The target was the serine-protein kinase RsbW from Tissierellia.

Target sequence: MNDKIELKLPSKPEYISLIRLTASSIANNIDLNVDEIEDIKVCISEACINVLNFADTEEINVLFNLKEDGIYIEIKDVLEDIPEDVEHSKQGIMGLLIINSLMDSVEFKDSHIIMIKYI

Starting binder sequence: MIKYSKEKVAIAYRLVRRLENGRDIEETVEELKENVASDPAFRELLKPLKEHTDNEKVKKVLEEILKQ

Predicted complex (target, then binder):
Amino acid sequence: MNDKIELKLPSKPEYISLIRLTASSIANNIDLNVDEIEDIKVCISEACINVLNFADTEEINVLFNLKEDGIYIEIKDVLEDIPEDVEHSKQGIMGLLIINSLMDSVEFKDSHIIMIKYI
Amino acid sequence: MIKYSKEKVAIAYRLVRRLENGRDIEETVEELKENVASDPAFRELLKPLKEHTDNEKVKKVLEEILKQ
């Protein structure tokens, strides 16, 4: 399996729920339990909020890649090094801690976060 | 200096999420209290987690737990 699903949405908070619904629909087709699916949805929300708060972009870009060993989620324009003295910095730092704790692998590459949940 | 392990963040966050979902509320509150009482790092982690949630009922519960 190597199915790819790409979402390109306006950078607005009301579209985060659509991304979560898409993730839930995709994840229900693989061998993940309810708690693991909820972890994925939360981490997607935290990454998208990072884009809304810290990225100078008009779009949220999400790529879901369903592989045999898991679900790989890439989100463009997620800021890893959040300055401590800006608005939303504490919320953003906590969001990255949550992502790093709930996902099996987290990597930042070319201004993308790559989050992996293995099956 | 208190450091947050991945496991500690995951445990704390999932307990808060259980409260948000209304699952096993009494058991979850007791587990949160036990961790706050026995683990200073857990207590310090729960403070920003309280501010992170959008759920006002959960925020109030966490405030009460942190008062102990």

Every structure and outcome described here reflects how a predictive model saw the interface, and none was measured in a laboratory.

## Step 1: Glu30Ala

Swapping the binder's Glu30 for alanine left the modelled interface essentially unchanged. This position, in the second helix, had no lasting contact with the target as either residue, so the lost carboxylate had no partner there to give up. The starting design remained the incumbent, the best design so far and the basis for the next swap.

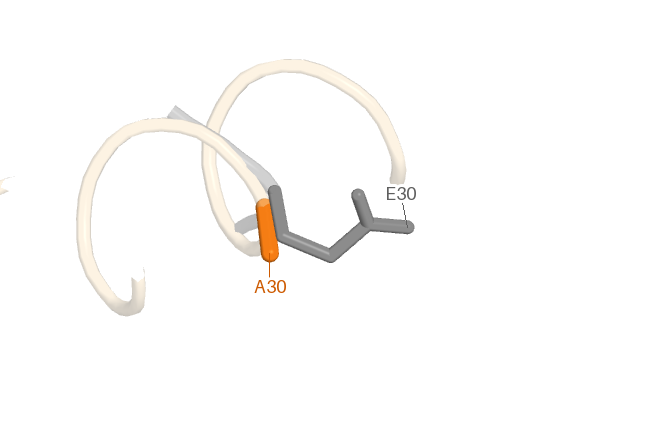
Glu30Ala, with the old side chain in gray and the new one in orange; target residues, blue in the close-ups, are too distant to appear here. Here and below, any dashes link polar atoms that lie close in one sampled model; the text counts only contacts that most of the models share.

## Step 2: Tyr13Leu/Leu49Met

With Tyr13Leu/Leu49Met, computed binding went down sharply, and the pair was discarded. Tyr13, in the binder's first helix, had rested against the target's hydrophobic Val42, Ile98 and Leu102. Leucine kept Ile98 and Leu102 but no longer reached Val42. Nearby, the binder's Ala10 left target Ser101, and its Arg14 moved away from Leu102 and Lys117. In the third helix, methionine at 49 met target Met94 just as leucine had. The visible losses thus clustered around position 13, although the two swaps could not be judged separately.

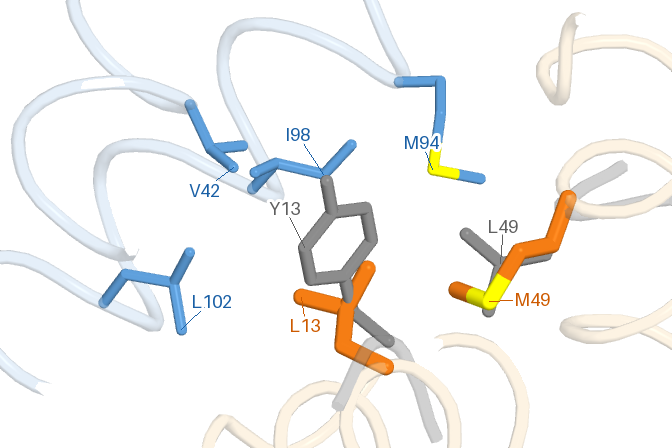
Tyr13Leu/Leu49Met beside target Val42, Met94, Ile98 and Leu102.

## Step 3: Arg17Phe/Leu49Tyr

The Arg17Phe/Leu49Tyr variant was expected to be a far weaker binder and was dropped. Arg17, in the first helix, had lain against target Glu38 and formed a salt bridge with Asp39, while Leu49 had touched Met94. After the swaps, the binder could not be placed reliably on the target. An aromatic ring beside acidic residues may have been a poor match, or tyrosine may have crowded Met94, but there were no dependable contacts to settle the matter.

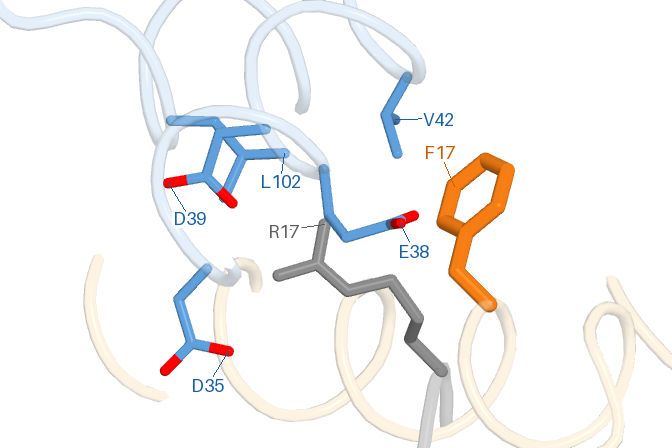
Arg17Phe with target Asp35, Glu38, Asp39, Val42 and Leu102.

## Step 4: Leu45Tyr

The modelled interface deteriorated with Leu45Tyr, so the incumbent stayed. Leu45, in the third helix, had only grazed target Met94, and tyrosine found no consistent partner on the target. Elsewhere, the binder's Tyr4 came against target Leu97 while Ala10 lost Ser101. These shifts suggested that the larger ring disturbed the seating of the first helix indirectly, as a residue at the margin of an interface can do.

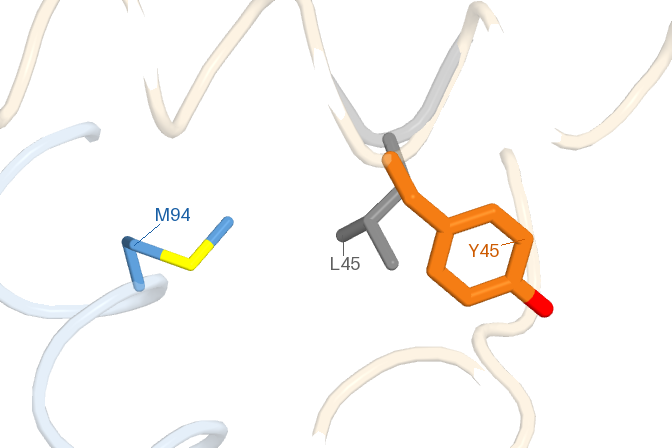
Leu45Tyr near target Met94.

## Step 5: Lys6Tyr

Lys6Tyr made little difference to computed binding and was not adopted. The lysine, early in the first helix, had brushed target Asn100 and Ser101. Tyrosine lay more fully against both and extended to Leu97. This edge of the site evidently had room for a ring, but the added contact brought no predicted benefit.

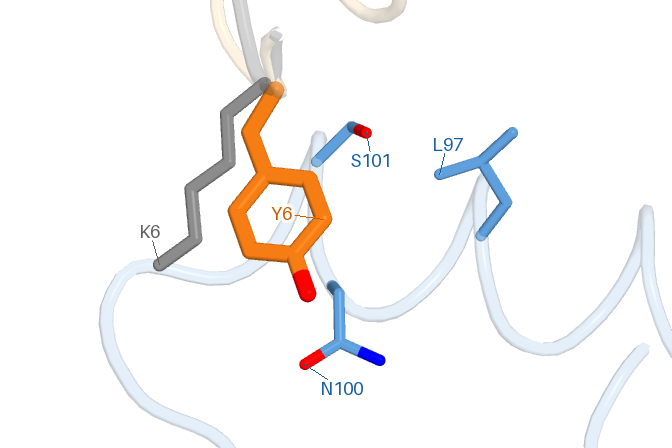
Lys6Tyr alongside target Leu97, Asn100 and Ser101.

## Step 6: His52Leu

After His52Leu, computed binding fell steeply, and the swap was rejected. His52, in the third helix, had made a hydrogen bond to target Glu46 while nestling against that residue, Gln91 and Met94. Leucine cannot hydrogen-bond through its side chain, and the variant had no trustworthy position on the target. The likely inference was that histidine helped fix the binder in place by combining a flat ring with a polar link to the carboxylate.

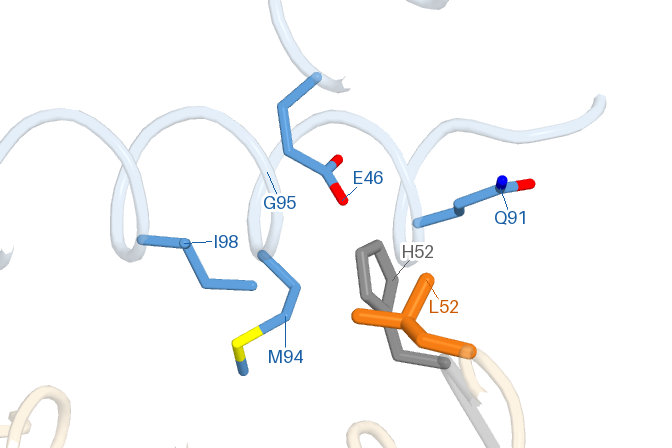
His52Leu among target Glu46, Gln91, Met94, Gly95 and Ile98.

## Step 7: Tyr13Ala/Asp54Gln

The modelled interface improved with Tyr13Ala/Asp54Gln, and this variant became the incumbent. Alanine at 13 kept contact with target Ile98 but gave up Val42 and Leu102. Asp54, in a binder loop, had made no regular contact, whereas glutamine lightly touched target Gln91.

In the new incumbent, the binder's Val9 met Leu97 and Ile98 as well as Ser101, and the backbone of Lys6 made a hydrogen bond to Ser101. Removing the large ring may have let the first helix settle more snugly. Removing a negative charge near an acidic target surface may also have helped. Neither swap was tried alone, so the gain belonged to the pair.

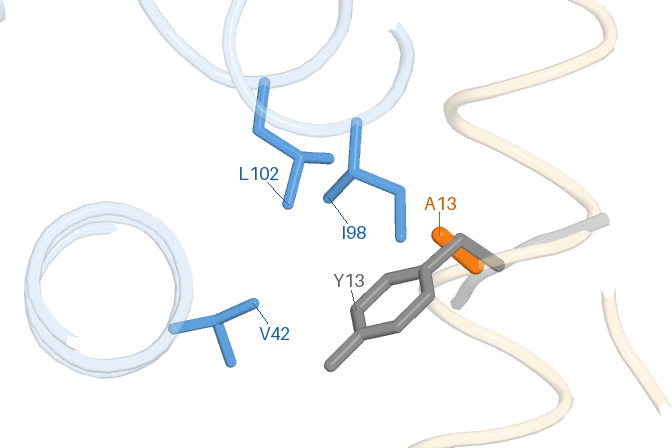
Tyr13Ala facing target Val42, Ile98 and Leu102.

## Step 8: Lys6Asn/His52Leu

Applied to the new incumbent, Lys6Asn/His52Leu gave what was expected to be a much weaker binder, and it was set aside. Asparagine at 6 still touched target Ser101, but the backbone hydrogen bond was gone. Leucine at 52 retained only Gln91, losing Met94 and all contact with Glu46, while the binder's Leu45 moved against Met94. Since His52Leu alone had been so costly in step 6, it was the likelier cause, although Lys6Asn may have contributed.

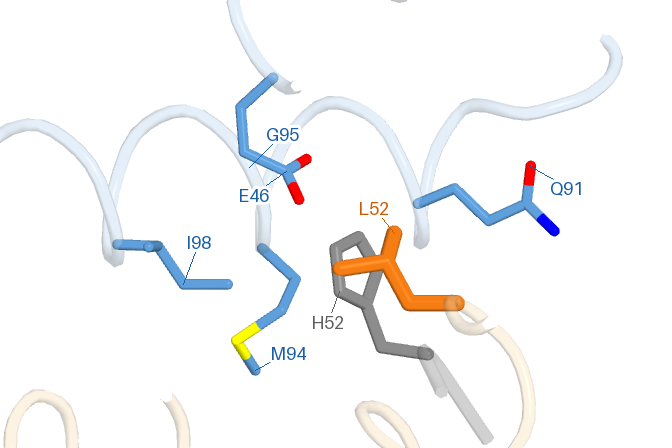
His52Leu with target Glu46, Gln91, Met94, Gly95 and Ile98.

## Step 9: Val9Lys

Val9Lys caused the modelled interface to deteriorate severely and was not kept. The valine, in the first helix, had fitted against target Leu97, Ile98 and Ser101. Lysine held on to Ser101 alone, and the binder shifted on the target. Its Ala10 lost Ser101, Arg14 lost Leu102, and Ala13 exchanged Ile98 for Leu102.

New contacts, from binder Lys6 to target Asp104 and a salt bridge from Arg17 to Glu46, did not compensate. Burying a charged amine against hydrophobic side chains is costly, which probably explained why the binder moved.

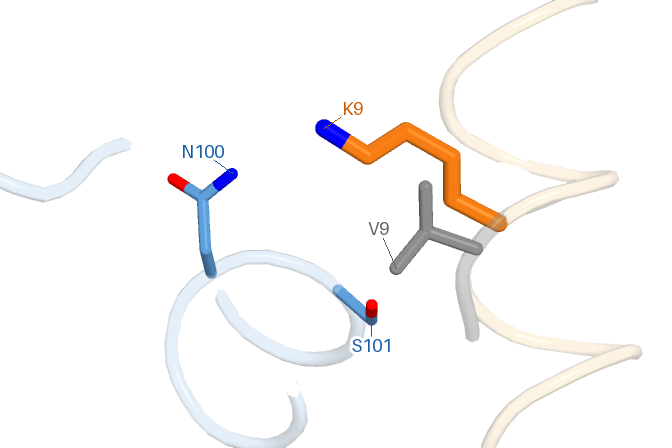
Val9Lys near target Asn100 and Ser101, with the old binder superimposed on the new pose.

## Step 10: Arg14Lys

Computed binding held roughly level with Arg14Lys, and the incumbent was retained. Arg14, in the first helix, had formed a salt bridge with target Asp39 and leaned on Leu102, though it also lay near the similarly charged Lys117. Lysine preserved the Asp39 and Leu102 contacts and added a salt bridge to Asp35. The binder's Arg17 also paired with Asp35, while Ala13 lost Ile98. Either long, positively charged side chain seemed able to serve here, and the additional ion pairs brought no net gain.

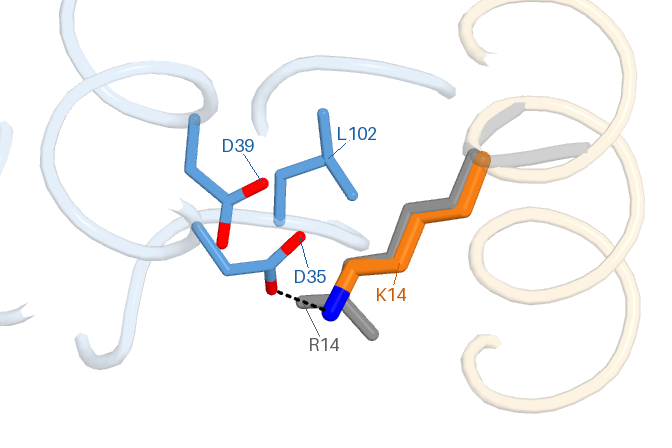
Arg14Lys with target Asp35, Asp39 and Leu102.

## Step 11: Arg14Gln

With Arg14Gln, the design was expected to be a far weaker binder, and the arginine stayed. Glutamine still touched target Leu102, but a neutral hydrogen bond to Asp39 replaced the salt bridge. A new hydrogen bond from the binder's His52 to the backbone of target Gln91 did not offset the change. Read alongside the lysine result, this pointed to positive charge as the important property at position 14, even with target Lys117 close by.

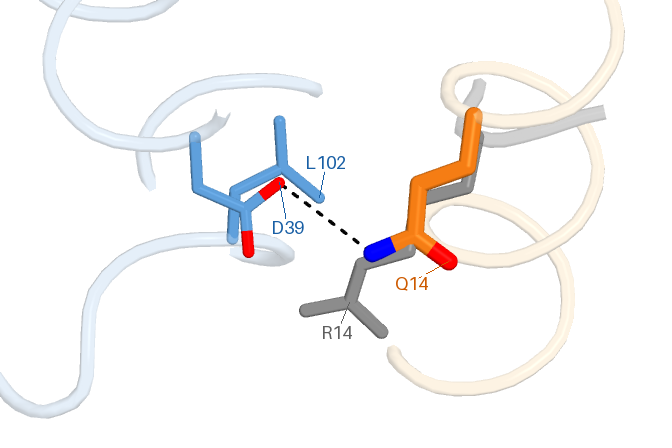
Arg14Gln beside target Asp39 and Leu102.

## Step 12: Val9Tyr/Ala10Tyr

Computed binding went down heavily for Val9Tyr/Ala10Tyr, which was abandoned. Val9 had sat against target Leu97, Ile98 and Ser101, and Ala10 against Ser101. With tyrosines at both positions, no reliable arrangement of the complex emerged. The small original side chains implied a close approach between helices, probably with too little room for the rings, but the pair did not reveal whether either ring alone would fit.

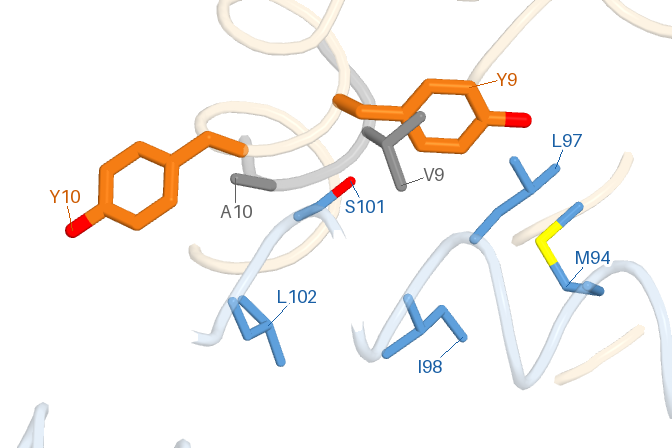
Val9Tyr/Ala10Tyr with target Met94, Leu97, Ile98, Ser101 and Leu102.

## Step 13: His52Phe

The modelled interface deteriorated greatly with His52Phe, and histidine was kept. Phenylalanine touched target Glu46, Gln91 and Met94, as histidine had, and reached Gly95 and Ile98 too. It could not, however, make the hydrogen bond to Glu46. Both an aliphatic and an aromatic replacement had now fared badly, suggesting that a polar partner for this carboxylate mattered more than broader nonpolar contact.

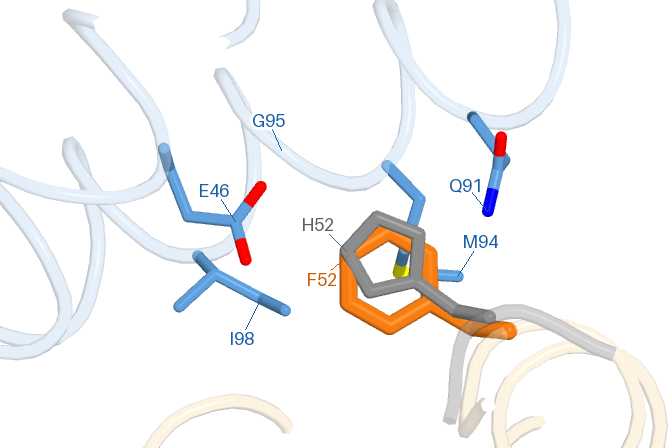
His52Phe among target Glu46, Gln91, Met94, Gly95 and Ile98.

## Step 14: Lys6His/Leu45Tyr

Lys6His/Leu45Tyr lowered computed binding and was not carried forward. Histidine at 6 touched target Asn100 and Ser101, but the backbone hydrogen bond to Ser101 disappeared. Tyrosine at 45 again gave up the faint contact with Met94 without finding another, and the binder's Ala13 lost Ile98. The decline resembled that of Leu45Tyr alone in step 4, so the tyrosine could have accounted for it, leaving the effect of histidine uncertain.

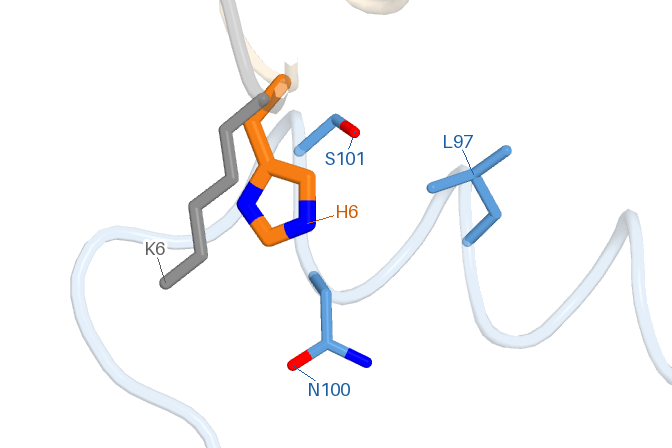
Lys6His next to target Leu97, Asn100 and Ser101.

## Step 15: Arg17Thr

The Arg17Thr variant was expected to be a stronger binder and took over as the incumbent. Arginine had lain along target Glu38 and Asp39, with a hydrogen bond to the backbone of Glu38 and a salt bridge to Asp39. Threonine surrendered both polar links but stayed against Glu38 and gained the hydrophobic Val42. One helical turn away, the binder's Asn21 formed a hydrogen bond to Glu38.

The compact, branched side chain may have fitted the surface more closely and made room for Asn21. Because Arg14 already paired with Asp39, the salt bridge from position 17 may have been dispensable.

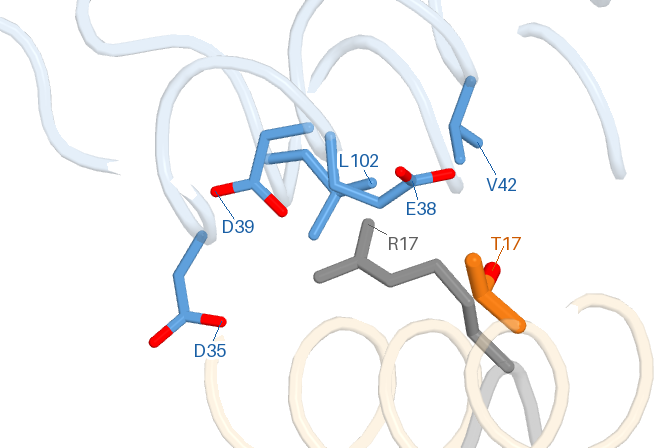
Arg17Thr with target Asp35, Glu38, Asp39, Val42 and Leu102.

## Step 16: Glu31Leu/Lys57Glu

Glu31Leu/Lys57Glu left computed binding about where it was, and the incumbent stood. Position 31 lay in the binder's second helix and position 57 in its fourth, and neither engaged the target before or after. Removing one charge and reversing another so far from the contact surface seemed to matter little.

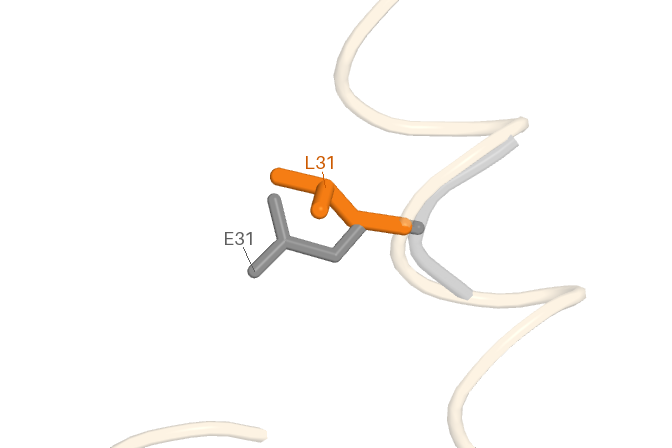
Glu31Leu, with no target residue near enough to be drawn.

## Step 17: Ile2Arg/Ala13Leu

With Ile2Arg/Ala13Leu, the modelled interface deteriorated sharply, and both swaps were discarded. Position 2, in the binder's opening loop, stayed clear of the target, although neighboring Met1 gained contact with target Leu97. Leucine at 13 kept Ile98 and added Leu102, but the binder's Ala10 lost Ser101, Arg14 lost Leu102 and Thr17 lost Val42.

The losses at Ala10 and Arg14 had also accompanied leucine in step 2, suggesting that it unseated the first helix. Size alone was no explanation, since the larger tyrosine had allowed those contacts, so its branched shape may have been at fault. Leucine was never tested alone here, however.

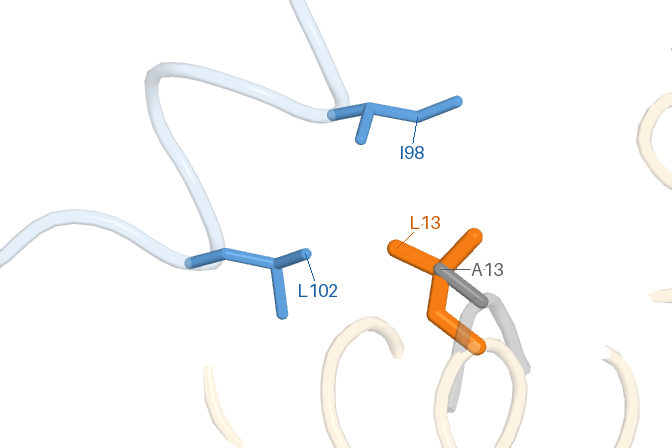
Ala13Leu against target Ile98 and Leu102.

## The resulting design

The best design overall came from step 15 and carried Tyr13Ala/Arg17Thr/Asp54Gln. It was expected to be a far stronger binder than the starting design, and its interface was predicted with confidence.

Final binder sequence: MIKYSKEKVAIAARLVTRLENGRDIEETVEELKENVASDPAFRELLKPLKEHTQNEKVKKVLEEILKQ

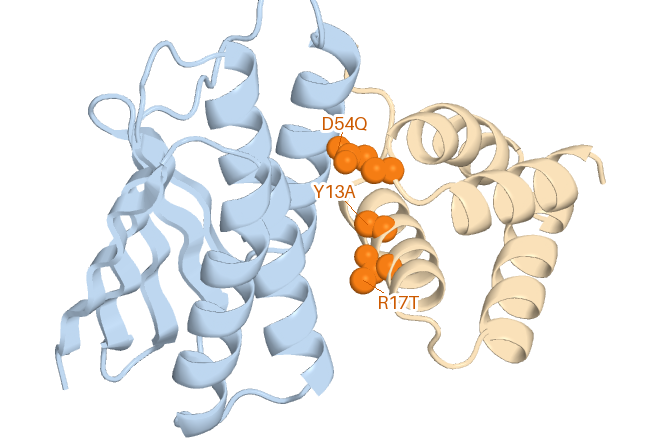
The whole final complex, with the target in pale blue, the binder in pale orange and the side chains that differ from the start as orange spheres.

## What the target asked of a binder

The predictions favored a closely seated first helix with compact side chains. Binder Val9 supplied a small hydrophobic group to target Leu97, Ile98 and Ser101, while Ala10 met Ser101 and Ala13 met Ile98, the latter alanine having arrived together with Gln54. Threonine suited position 17, against Glu38 and Val42. Lys6 touched Ser101 at an edge that also tolerated tyrosine.

Around this core, the predictions favored specific polar partners for the target's acidic residues. Position 14 needed a positive charge, from arginine or lysine, to pair with Asp39. Position 52 did best with histidine, which hydrogen-bonded to Glu46. Binder Asn21 bonded to Glu38, Arg23 paired with Asp35, and Pro48 and Leu49 covered Met94, though none of these was changed on its own.

The swaps to avoid were lysine at 9, glutamine at 14, tyrosine at 45 and nonpolar replacements at 52. Combinations containing leucine at 13, tyrosines at 9 and 10, or aromatic rings at 17 and 49 were also disfavored. Throughout, extra contacts were a poor guide to predicted binding, which appeared to depend more on a close fit and a few well-placed polar bonds.